# Mutating a helical minibinder against a periplasmic heavy metal sensor

A helical surface that mixes oily side chains with charged ones poses a double problem: a binder has to shield the oily groups from water without stranding a charge away from a partner. The target here, a periplasmic heavy metal sensor from Mesorhizobium, presents such a surface.

Target sequence: MPLIAFRENVDERRFRRLARLLQGIQTDMERESAELRRSAERMTESAAFSLAAMENGDNPERMAAKIDTLTRNLAMNRMRQVSLQQQLSILDRTRARLSRILPSHRA

Starting minibinder, 83 residues: MSSLEELKELKEELKEFARDRLAPLRLYNPDSLDEWEAQIDEIMEILGEMIRLYFAMLRNDDDGDDDEEEDEAEEELERLRRR

A model of the two together, with the target as the first chain:
């Protein structure tokens, strides 16, 4: 039994484990990204509804407070989306590099 | 670019990812922080072990794991392609 074959098997296991961990992280982050976008869509719709209600004189002080809260939450949501996109870009690059290593390892 | 050089760059990219991921989690999702730290620590440990293993194979020496020595070993590997 060649020593080289044993070491390559151990390296393949570690590469596969690393790839699995990165894939799991990417899946969680893509789910988080989708949730942030849905939340932003709901907050935008809620703000538009509250603005229309305020124009019609429907509880204007409460509607104005709600719009103020939604505006702050949308700003925070946007910041989180930008940060998450940067993280996903790094992770995409990382996984691409790992894929190049894996094919080279098999050859 | 060699597989070892790719692993080193992977390590640096993962350090950047870890900083960018963990800082917002403290503010927005603190309940998830421990899980994310554990996942990142495991990834970095595995990658570090792979880098050390390749250097050990090349240098036949367990002395000093300096980044500069890792760079030198990578360059020397390309010159010593007798494997």
């Amino acid at each position: 039994m060649p020593l080289i074959a044993f070491r390559e098997n151990v390296d393949e296991r570690r590469f596969r484990r690393l790839a699995r961990l990165l894939q799991g992280i990417q899946t969680d982050m893509e789910r988080e990204s989708a949730e942030l976008r849905r939340s932003a869509e709901r907050m935008t719709e809620s703000a538009a509804f509250s603005l229309a209600a305020m124009e019609n004189g429907d509880n204007p002080e409460r509607m104005a407070a709600k719009i103020d809260t939604l505006t702050r939450n949308l700003a925070m949501n946007r910041m989180r989306q930008v940060s998450l996109q940067q993280q996903l870009s790094i992770l995409d690059r990382t996984r691409a590099r790992l894929s190049r290593i894996l094919p080279s390892h098999r050859a | 670019m060699s597989s070892l050089e790719e692993l080193k760059e992977l390590k640096e990219e993962l350090k950047e990812f870890a900083r960018d991921r963990l800082a917002p989690l403290r503010l927005y999702n603190p309940d998830s922080l421990d899980e994310w730290e554990a996942q990142i620590d495991e990834i970095m440990e595995i990658l570090g072990e792979m880098i050390r293993l390749y250097f050990a194979m090349l240098r036949n020496d367990d002395d000093g794991d300096d980044d500069e020595e890792e760079d030198e070993a990578e360059e020397e590997l390309e010159r010593l392609r007798r494997r």

All structures and outcomes here are determined computationally, not measured by experiment. Each design is made from the best one so far, called the reference, and compared with it. Mutations are always in the binder.

## E6R

What does reversing a charge in the binder's first helix do? The starting design has no reliably modelled position on the target, so E6 has no assignable partner.

E6R scores below the reference and is dropped. Its placement is also uncertain, leaving no contacts to explain the result.

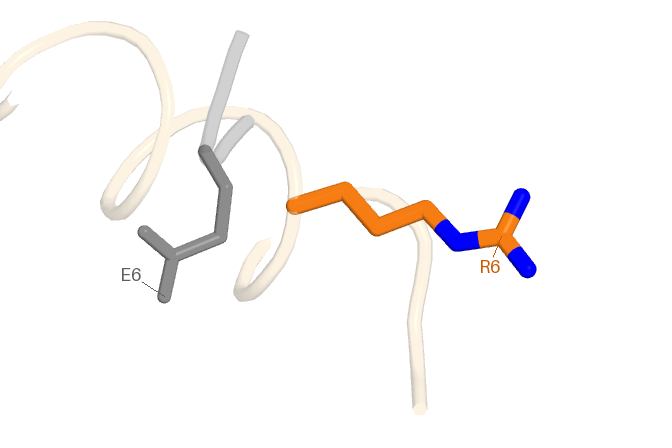
E6R, with the old binder overlaid on the new pose, the old side chain gray and the new one orange; target residues, blue elsewhere, are too distant to appear. Dashes in these pictures mark polar contacts in a single prediction; the text goes by what most predictions agree on, which may be fewer bonds.

## Y28R

What if Y28, a tyrosine with no known partner at the end of the binder's first helix, becomes arginine?

The calculation disfavors the change. A flexible cation replaces an aromatic ring, but no dependable complex emerges to show why that matters.

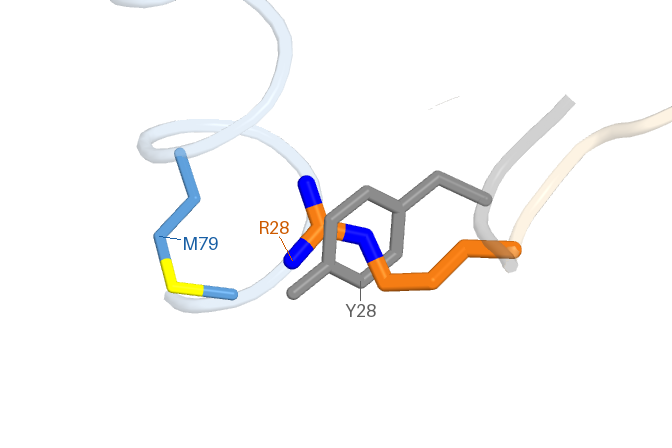
Y28R near target M79, with the old binder overlaid on the new pose.

## R21T

How does a short threonine fare in place of R21, a first-helix binder arginine whose contacts are undefined?

This design is predicted to bind more weakly, and its position stays unsettled. Threonine removes a charge and, being branched near the backbone, suits helices less well. Either could contribute.

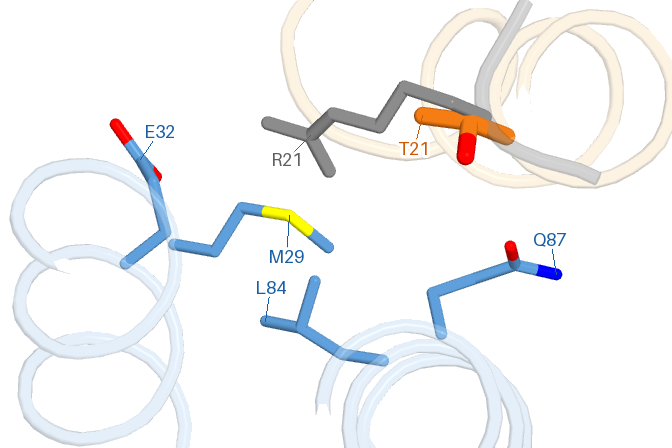
R21T with target M29, E32, L84 and Q87.

## R21L/Y54K

What happens when binder R21 becomes leucine and Y54, in the second helix, becomes lysine? Neither has an established contact.

The pair scores below the reference, without a trustworthy placement. Leucine suits helices, so loss of the arginine is a possible link to R21T, although Y54K clouds the comparison.

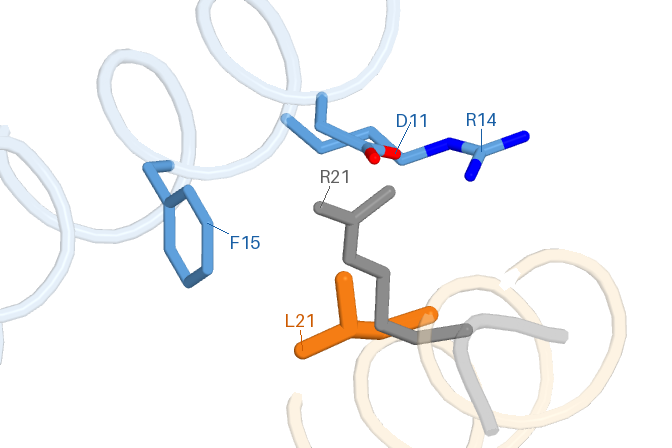
R21L with target D11, R14 and F15, the old binder overlaid on the new pose.

## L7Q

Can polar glutamine stand in for L7, a leucine with no assigned partner early in the binder's first helix?

L7Q is disfavored by the calculation. Losing a hydrophobic side chain may cost some packing, but the complex is too uncertain to say where.

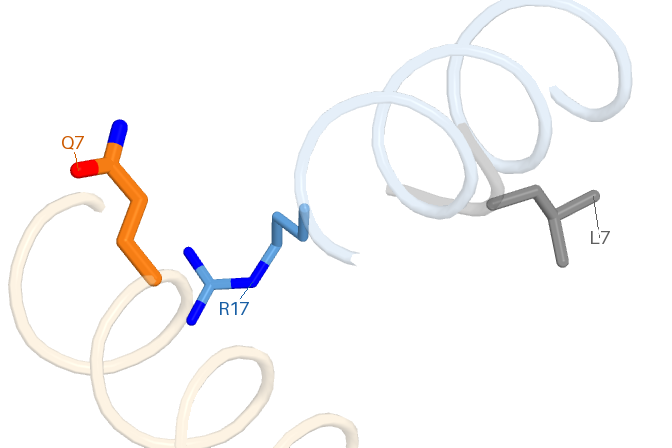
L7Q near target R17, with the old binder superimposed on the new pose.

## E6S/L14I/W36F

What comes of changing binder E6 to serine and L14 to isoleucine in the first helix, and W36 to phenylalanine in the second? Their starting contacts are unknown.

Predicted binding is weaker. The design loses a charge, shifts a branch and shrinks a ring, and no reliable interface helps to separate these effects.

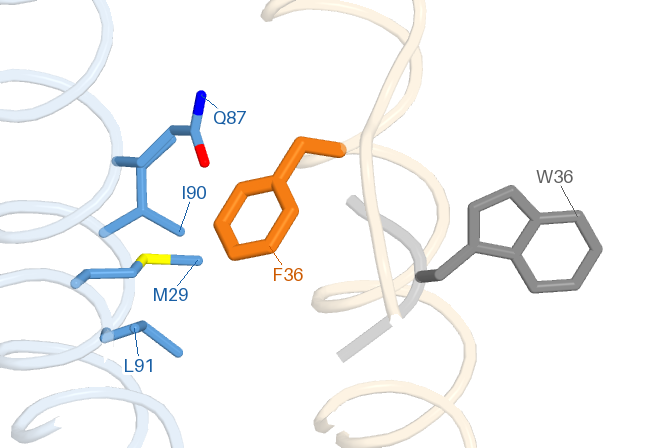
W36F with target M29, Q87, I90 and L91, the old binder overlaid on the new pose.

## E42R

How does a charge reversal fare at E42, which has no defined partner, in the binder's second helix?

It scores below the reference. An added cation may suit this arginine-rich target poorly, though the model establishes no particular repulsion.

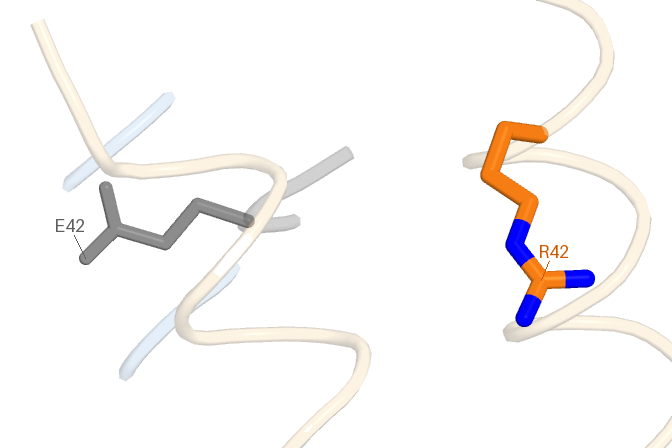
E42R, with the old binder overlaid on the new pose and no target residue near enough to draw.

## I43Y

What does tyrosine do in place of I43, a second-helix binder residue with unresolved contacts?

The calculation disfavors it. The larger, polar-tipped ring may be harder to accommodate, but the binder's placement remains doubtful.

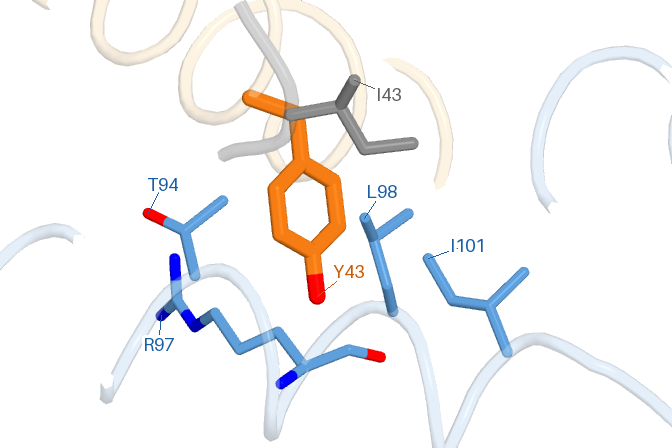
I43Y with target T94, R97, L98 and I101, the old binder superimposed on the new pose.

## Y28K/Y54Q

What if binder Y28 and Y54, one on each helix and neither with a known partner, become lysine and glutamine?

The design is predicted to bind more weakly. Two rings give way to flexible polar chains, and no settled contacts account for the outcome.

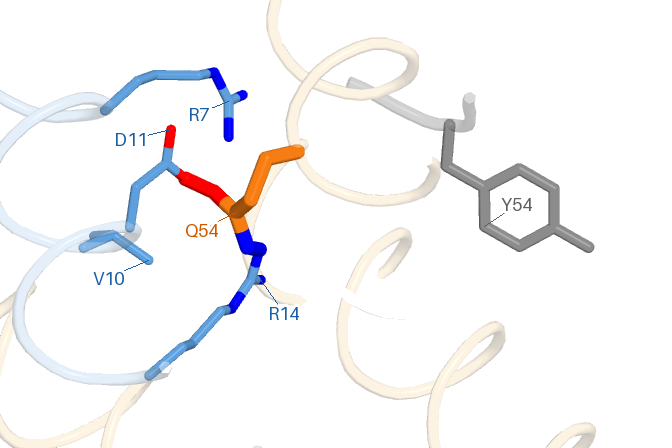
Y54Q with target R7, V10, D11 and R14, the old binder overlaid on the new pose.

## P24E/Q39K/I46V

How does the binder respond to glutamate at P24 in its first helix, with lysine at Q39 and valine at I46 in its second? None has assignable contacts.

Together they score below the reference, and the set is dropped. The complex is still ill-defined, so no single mutation can be blamed.

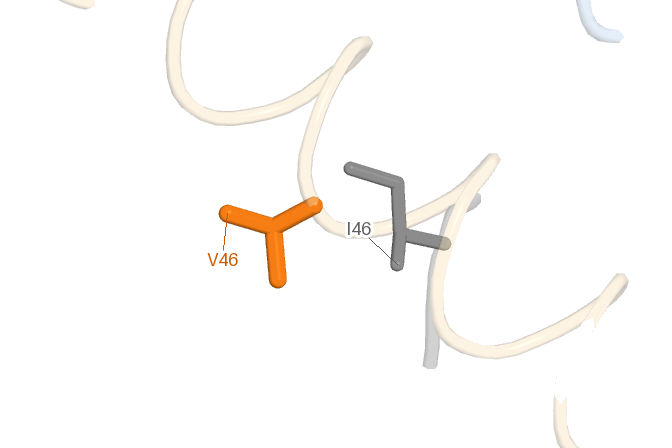
I46V, with the old binder overlaid on the new pose and no target residue within drawing range.

## L7Q/M50E

What follows when binder L7 becomes glutamine and second-helix M50 becomes glutamate? Neither has a resolved partner.

This combination is disfavored by the calculation and finds no clear placement. As with L7Q alone, the loss of nonpolar surface is a plausible cause.

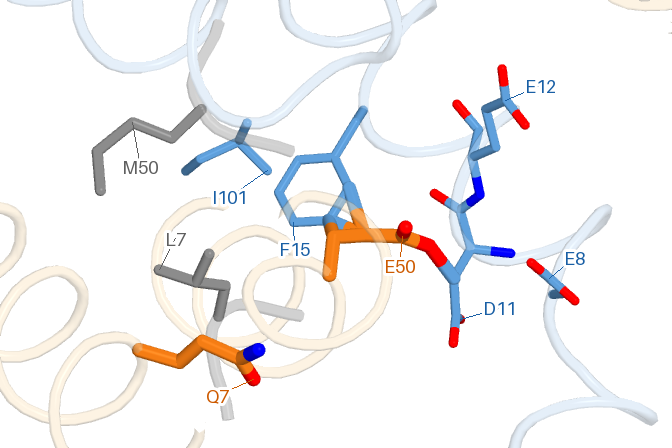
M50E and L7Q with target E8, D11, E12, F15 and I101, the old binder overlaid on the new pose.

## L10I/F17P

What do isoleucine at L10 and proline at F17 do to the binder's first helix, where contacts are undetermined?

The design scores below the reference, with its position again uncertain. Proline removes an aromatic ring and a backbone hydrogen-bond donor, making it the likelier culprit, though it is not tested alone.

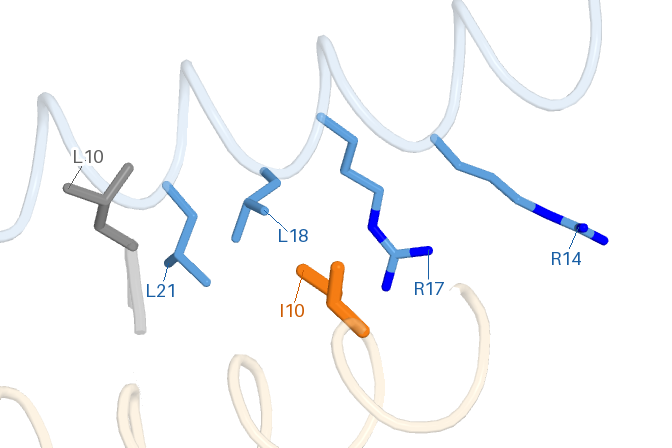
L10I with target R14, R17, L18 and L21, the old binder superimposed on the new pose.

## P24E

What does glutamate alone do at P24, a proline with no established contact in the binder's first helix?

P24E scores far above the reference and replaces it. The binder now has a well-defined placement, with E24 hydrogen-bonding to target S83 and Q87. Removing proline may regularize the helix, while the new bonds may help to position it, apparently outweighing the like charge of nearby target E32. The result for P24E/Q39K/I46V suggests that one or both companion mutations cancel this benefit.

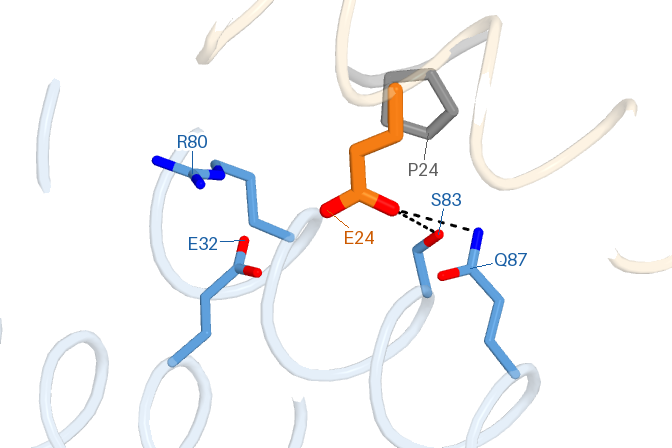
P24E with target E32, R80, S83 and Q87.

## E9T/R21A/I43V

What happens when binder E9, R21 and I43 shorten to threonine, alanine and valine? E9 lies against target R97 and forms a salt bridge with it. R21 touches target M29 and Q87 and pairs with target E32, while I43 nestles among target L18, L21 and L22.

The design is predicted to bind far more weakly and is discarded. Its placement becomes unreliable, plausibly because it gives up charge pairing and hydrophobic packing together. Each mutation's share is unknown.

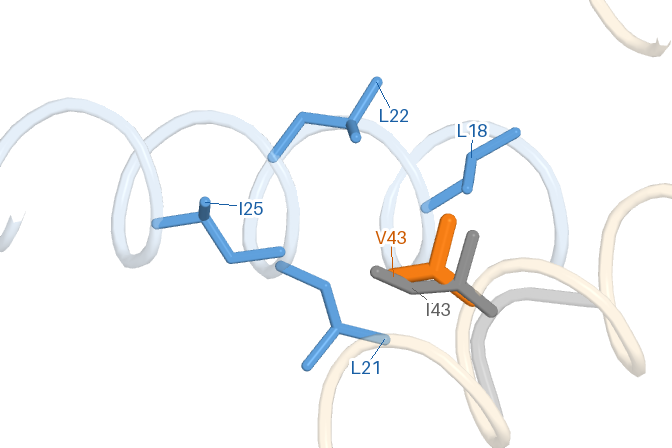
I43V with target L18, L21, L22 and I25.

## E49Q/Y54H

How do glutamine at E49 and histidine at Y54 fare in the binder's second helix? E49 forms a salt bridge with target R14, whereas Y54 has no consistent partner.

The calculation favors the pair, which joins P24E in the reference. Q49 hydrogen-bonds to target R14 and lies along it, while H54 makes no persistent contact. Elsewhere, binder L47 gains packing against target L18, binder Y28 loses target M76, and binder I43 loses target L22.

A neutral amide can engage arginine at a lower cost of shedding water than a carboxylate. That may help here, although neither mutation is isolated.

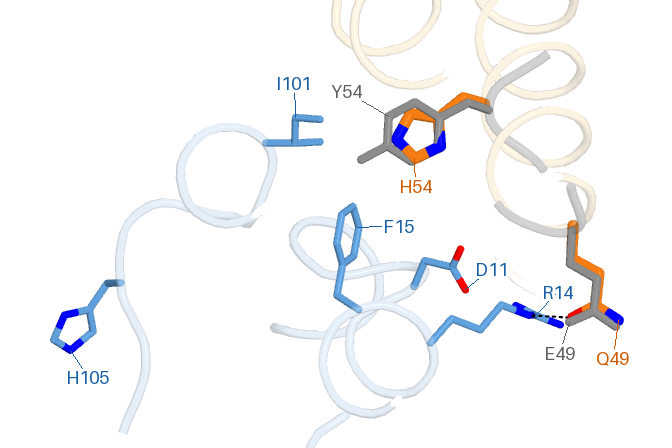
Y54H and E49Q with target D11, R14, F15, I101 and H105.

## E6S/R21Q/M50L

What if binder E6 becomes serine, R21 glutamine and M50 leucine? E6 rests against target I101, R21 touches target M29 and pairs with target E32, and M50 lies against target R14.

This design falls far below the reference in score and loses its defined placement. Glutamine cannot reproduce the salt bridge, and every design lacking binder R21 is disfavored. The shorter serine and branched leucine may also cost packing.

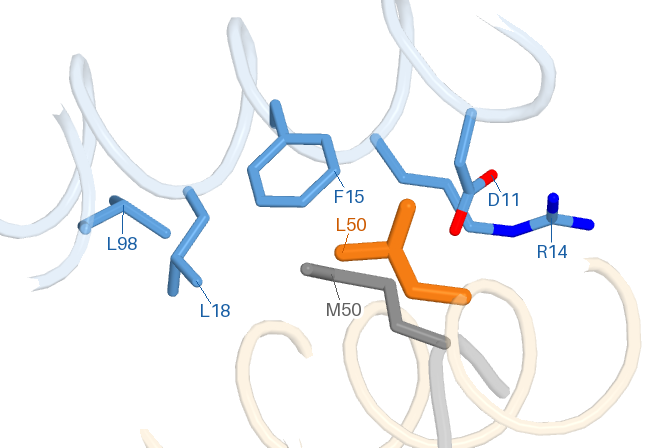
M50L with target D11, R14, F15, L18 and L98, the variant overlaid on the earlier design's pose.

## I46W

How does tryptophan fare at binder I46, which sits against target R14 and R17 from the second helix?

The calculation strongly disfavors it, and no dependable interface remains. Isoleucine can lie along the hydrocarbon stems of arginines, whereas a large, rigid double ring probably crowds that space.

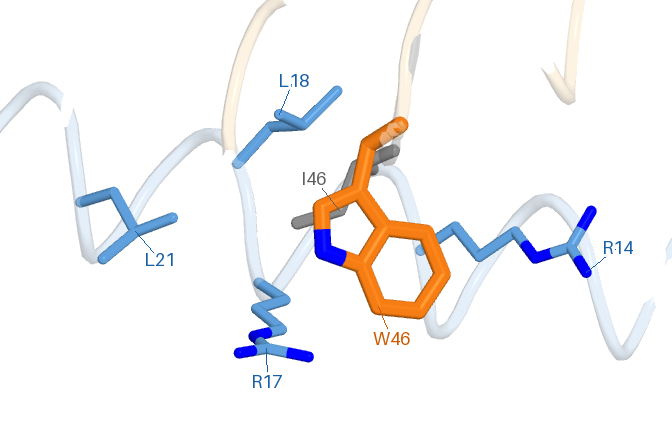
I46W with target R14, R17, L18 and L21.

## Y28N/N29R

What comes of asparagine at binder Y28 and arginine at N29 in the adjoining loop? Y28 leans on target R80, and N29 has no lasting contact.

Predicted binding is much weaker, so the reference stays. The placement becomes uncertain. A new cation near target R80 might be repelled, or the loop might change shape, but no contacts settle the matter.

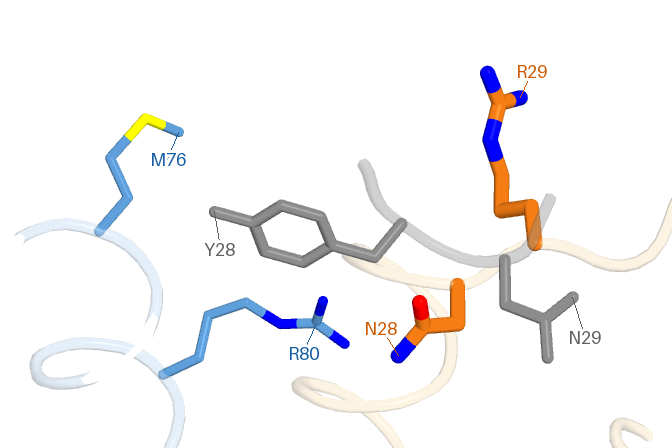
N29R and Y28N with target M76 and R80, the variant overlaid on the earlier design's pose.

## L10I/E13V/Y28N

What happens when the binder's first helix takes isoleucine at L10, valine at E13 and asparagine at Y28? L10 sits against target T94, R97 and L98. E13 touches target I90, hydrogen-bonds to T94 and forms a salt bridge with R97, while Y28 rests on target R80.

The design is predicted to bind more tightly and becomes the reference. I10 and N28 keep their predecessors' partners, and V13 only grazes target I90, T94 and R97. Binder E6 gains a salt bridge with target R97, and binder L14 now meets target L22.

A small repositioning may compensate for the polar contacts of E13, though no mutation can be credited alone. L10I and Y28N are tolerated here, which points toward F17P and N29R as the liabilities in their earlier pairings.

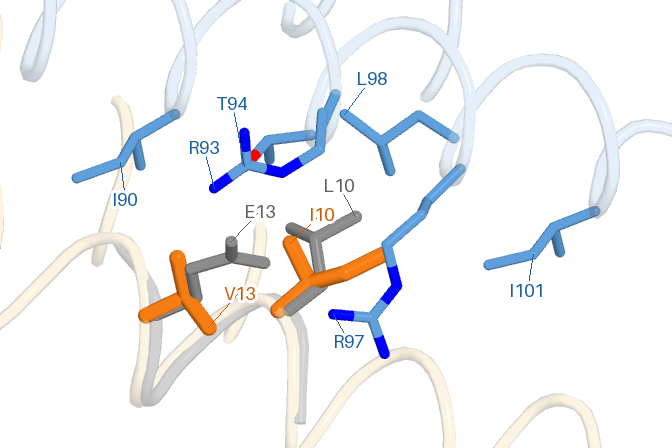
L10I and E13V with target I90, R93, T94, R97, L98 and I101.

## L10I/E13V/P24E/Y28N/E49Q/Y54H

The best design overall carries these six mutations, scores far above the start and has a confidently modelled interface.

Final sequence: MSSLEELKEIKEVLKEFARDRLAELRLNNPDSLDEWEAQIDEIMEILGQMIRLHFAMLRNDDDGDDDEEEDEAEEELERLRRR

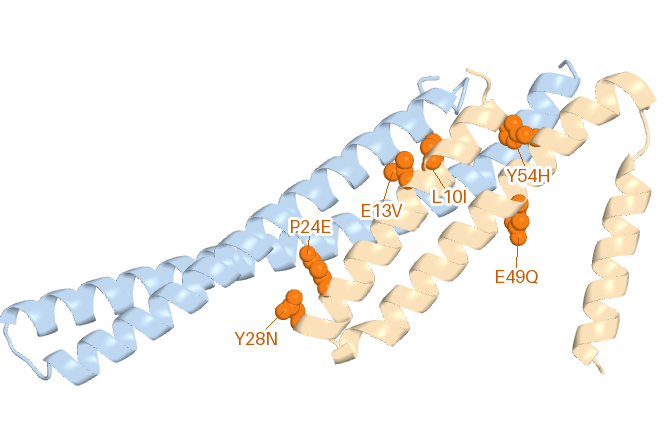
The final complex, with the target pale blue, the binder pale orange and side chains that differ from the start as orange spheres.

What does this target want from a binder? The predictions favor two helices presenting a shared hydrophobic face. On the first, binder L7, I10, L14 and F17 cover a strip running from target F15 and I101, past L98 and L22, to I25, M29 and L91. On the second, binder W36 meets target I25 and M29, while binder I43, L47 and M50 gather around target L18. Binder I46 supplies a medium-sized aliphatic chain against target R14 and R17, and binder L53 and M57 reach target D11 and R7.

Around that face, the calculation favors complementary polar groups: acidic E6 and E9 for target R97, acidic E42 for target R17, and basic R21 for target E32. In the final model, binder Q49 and H54 hydrogen-bond to target R14 and D11, respectively, and a small amide at binder position 28 suffices against target R80.

The clearest single preference is for glutamate over proline at binder position 24. E24 is not among the final interface contacts, so helix shape may matter more than its hydrogen bonds. The predictions argue against proline within the first helix, bulky aromatics at binder positions 43 and 46, glutamine at 7, charge reversal at 6 or 42, and giving up the arginine at 21.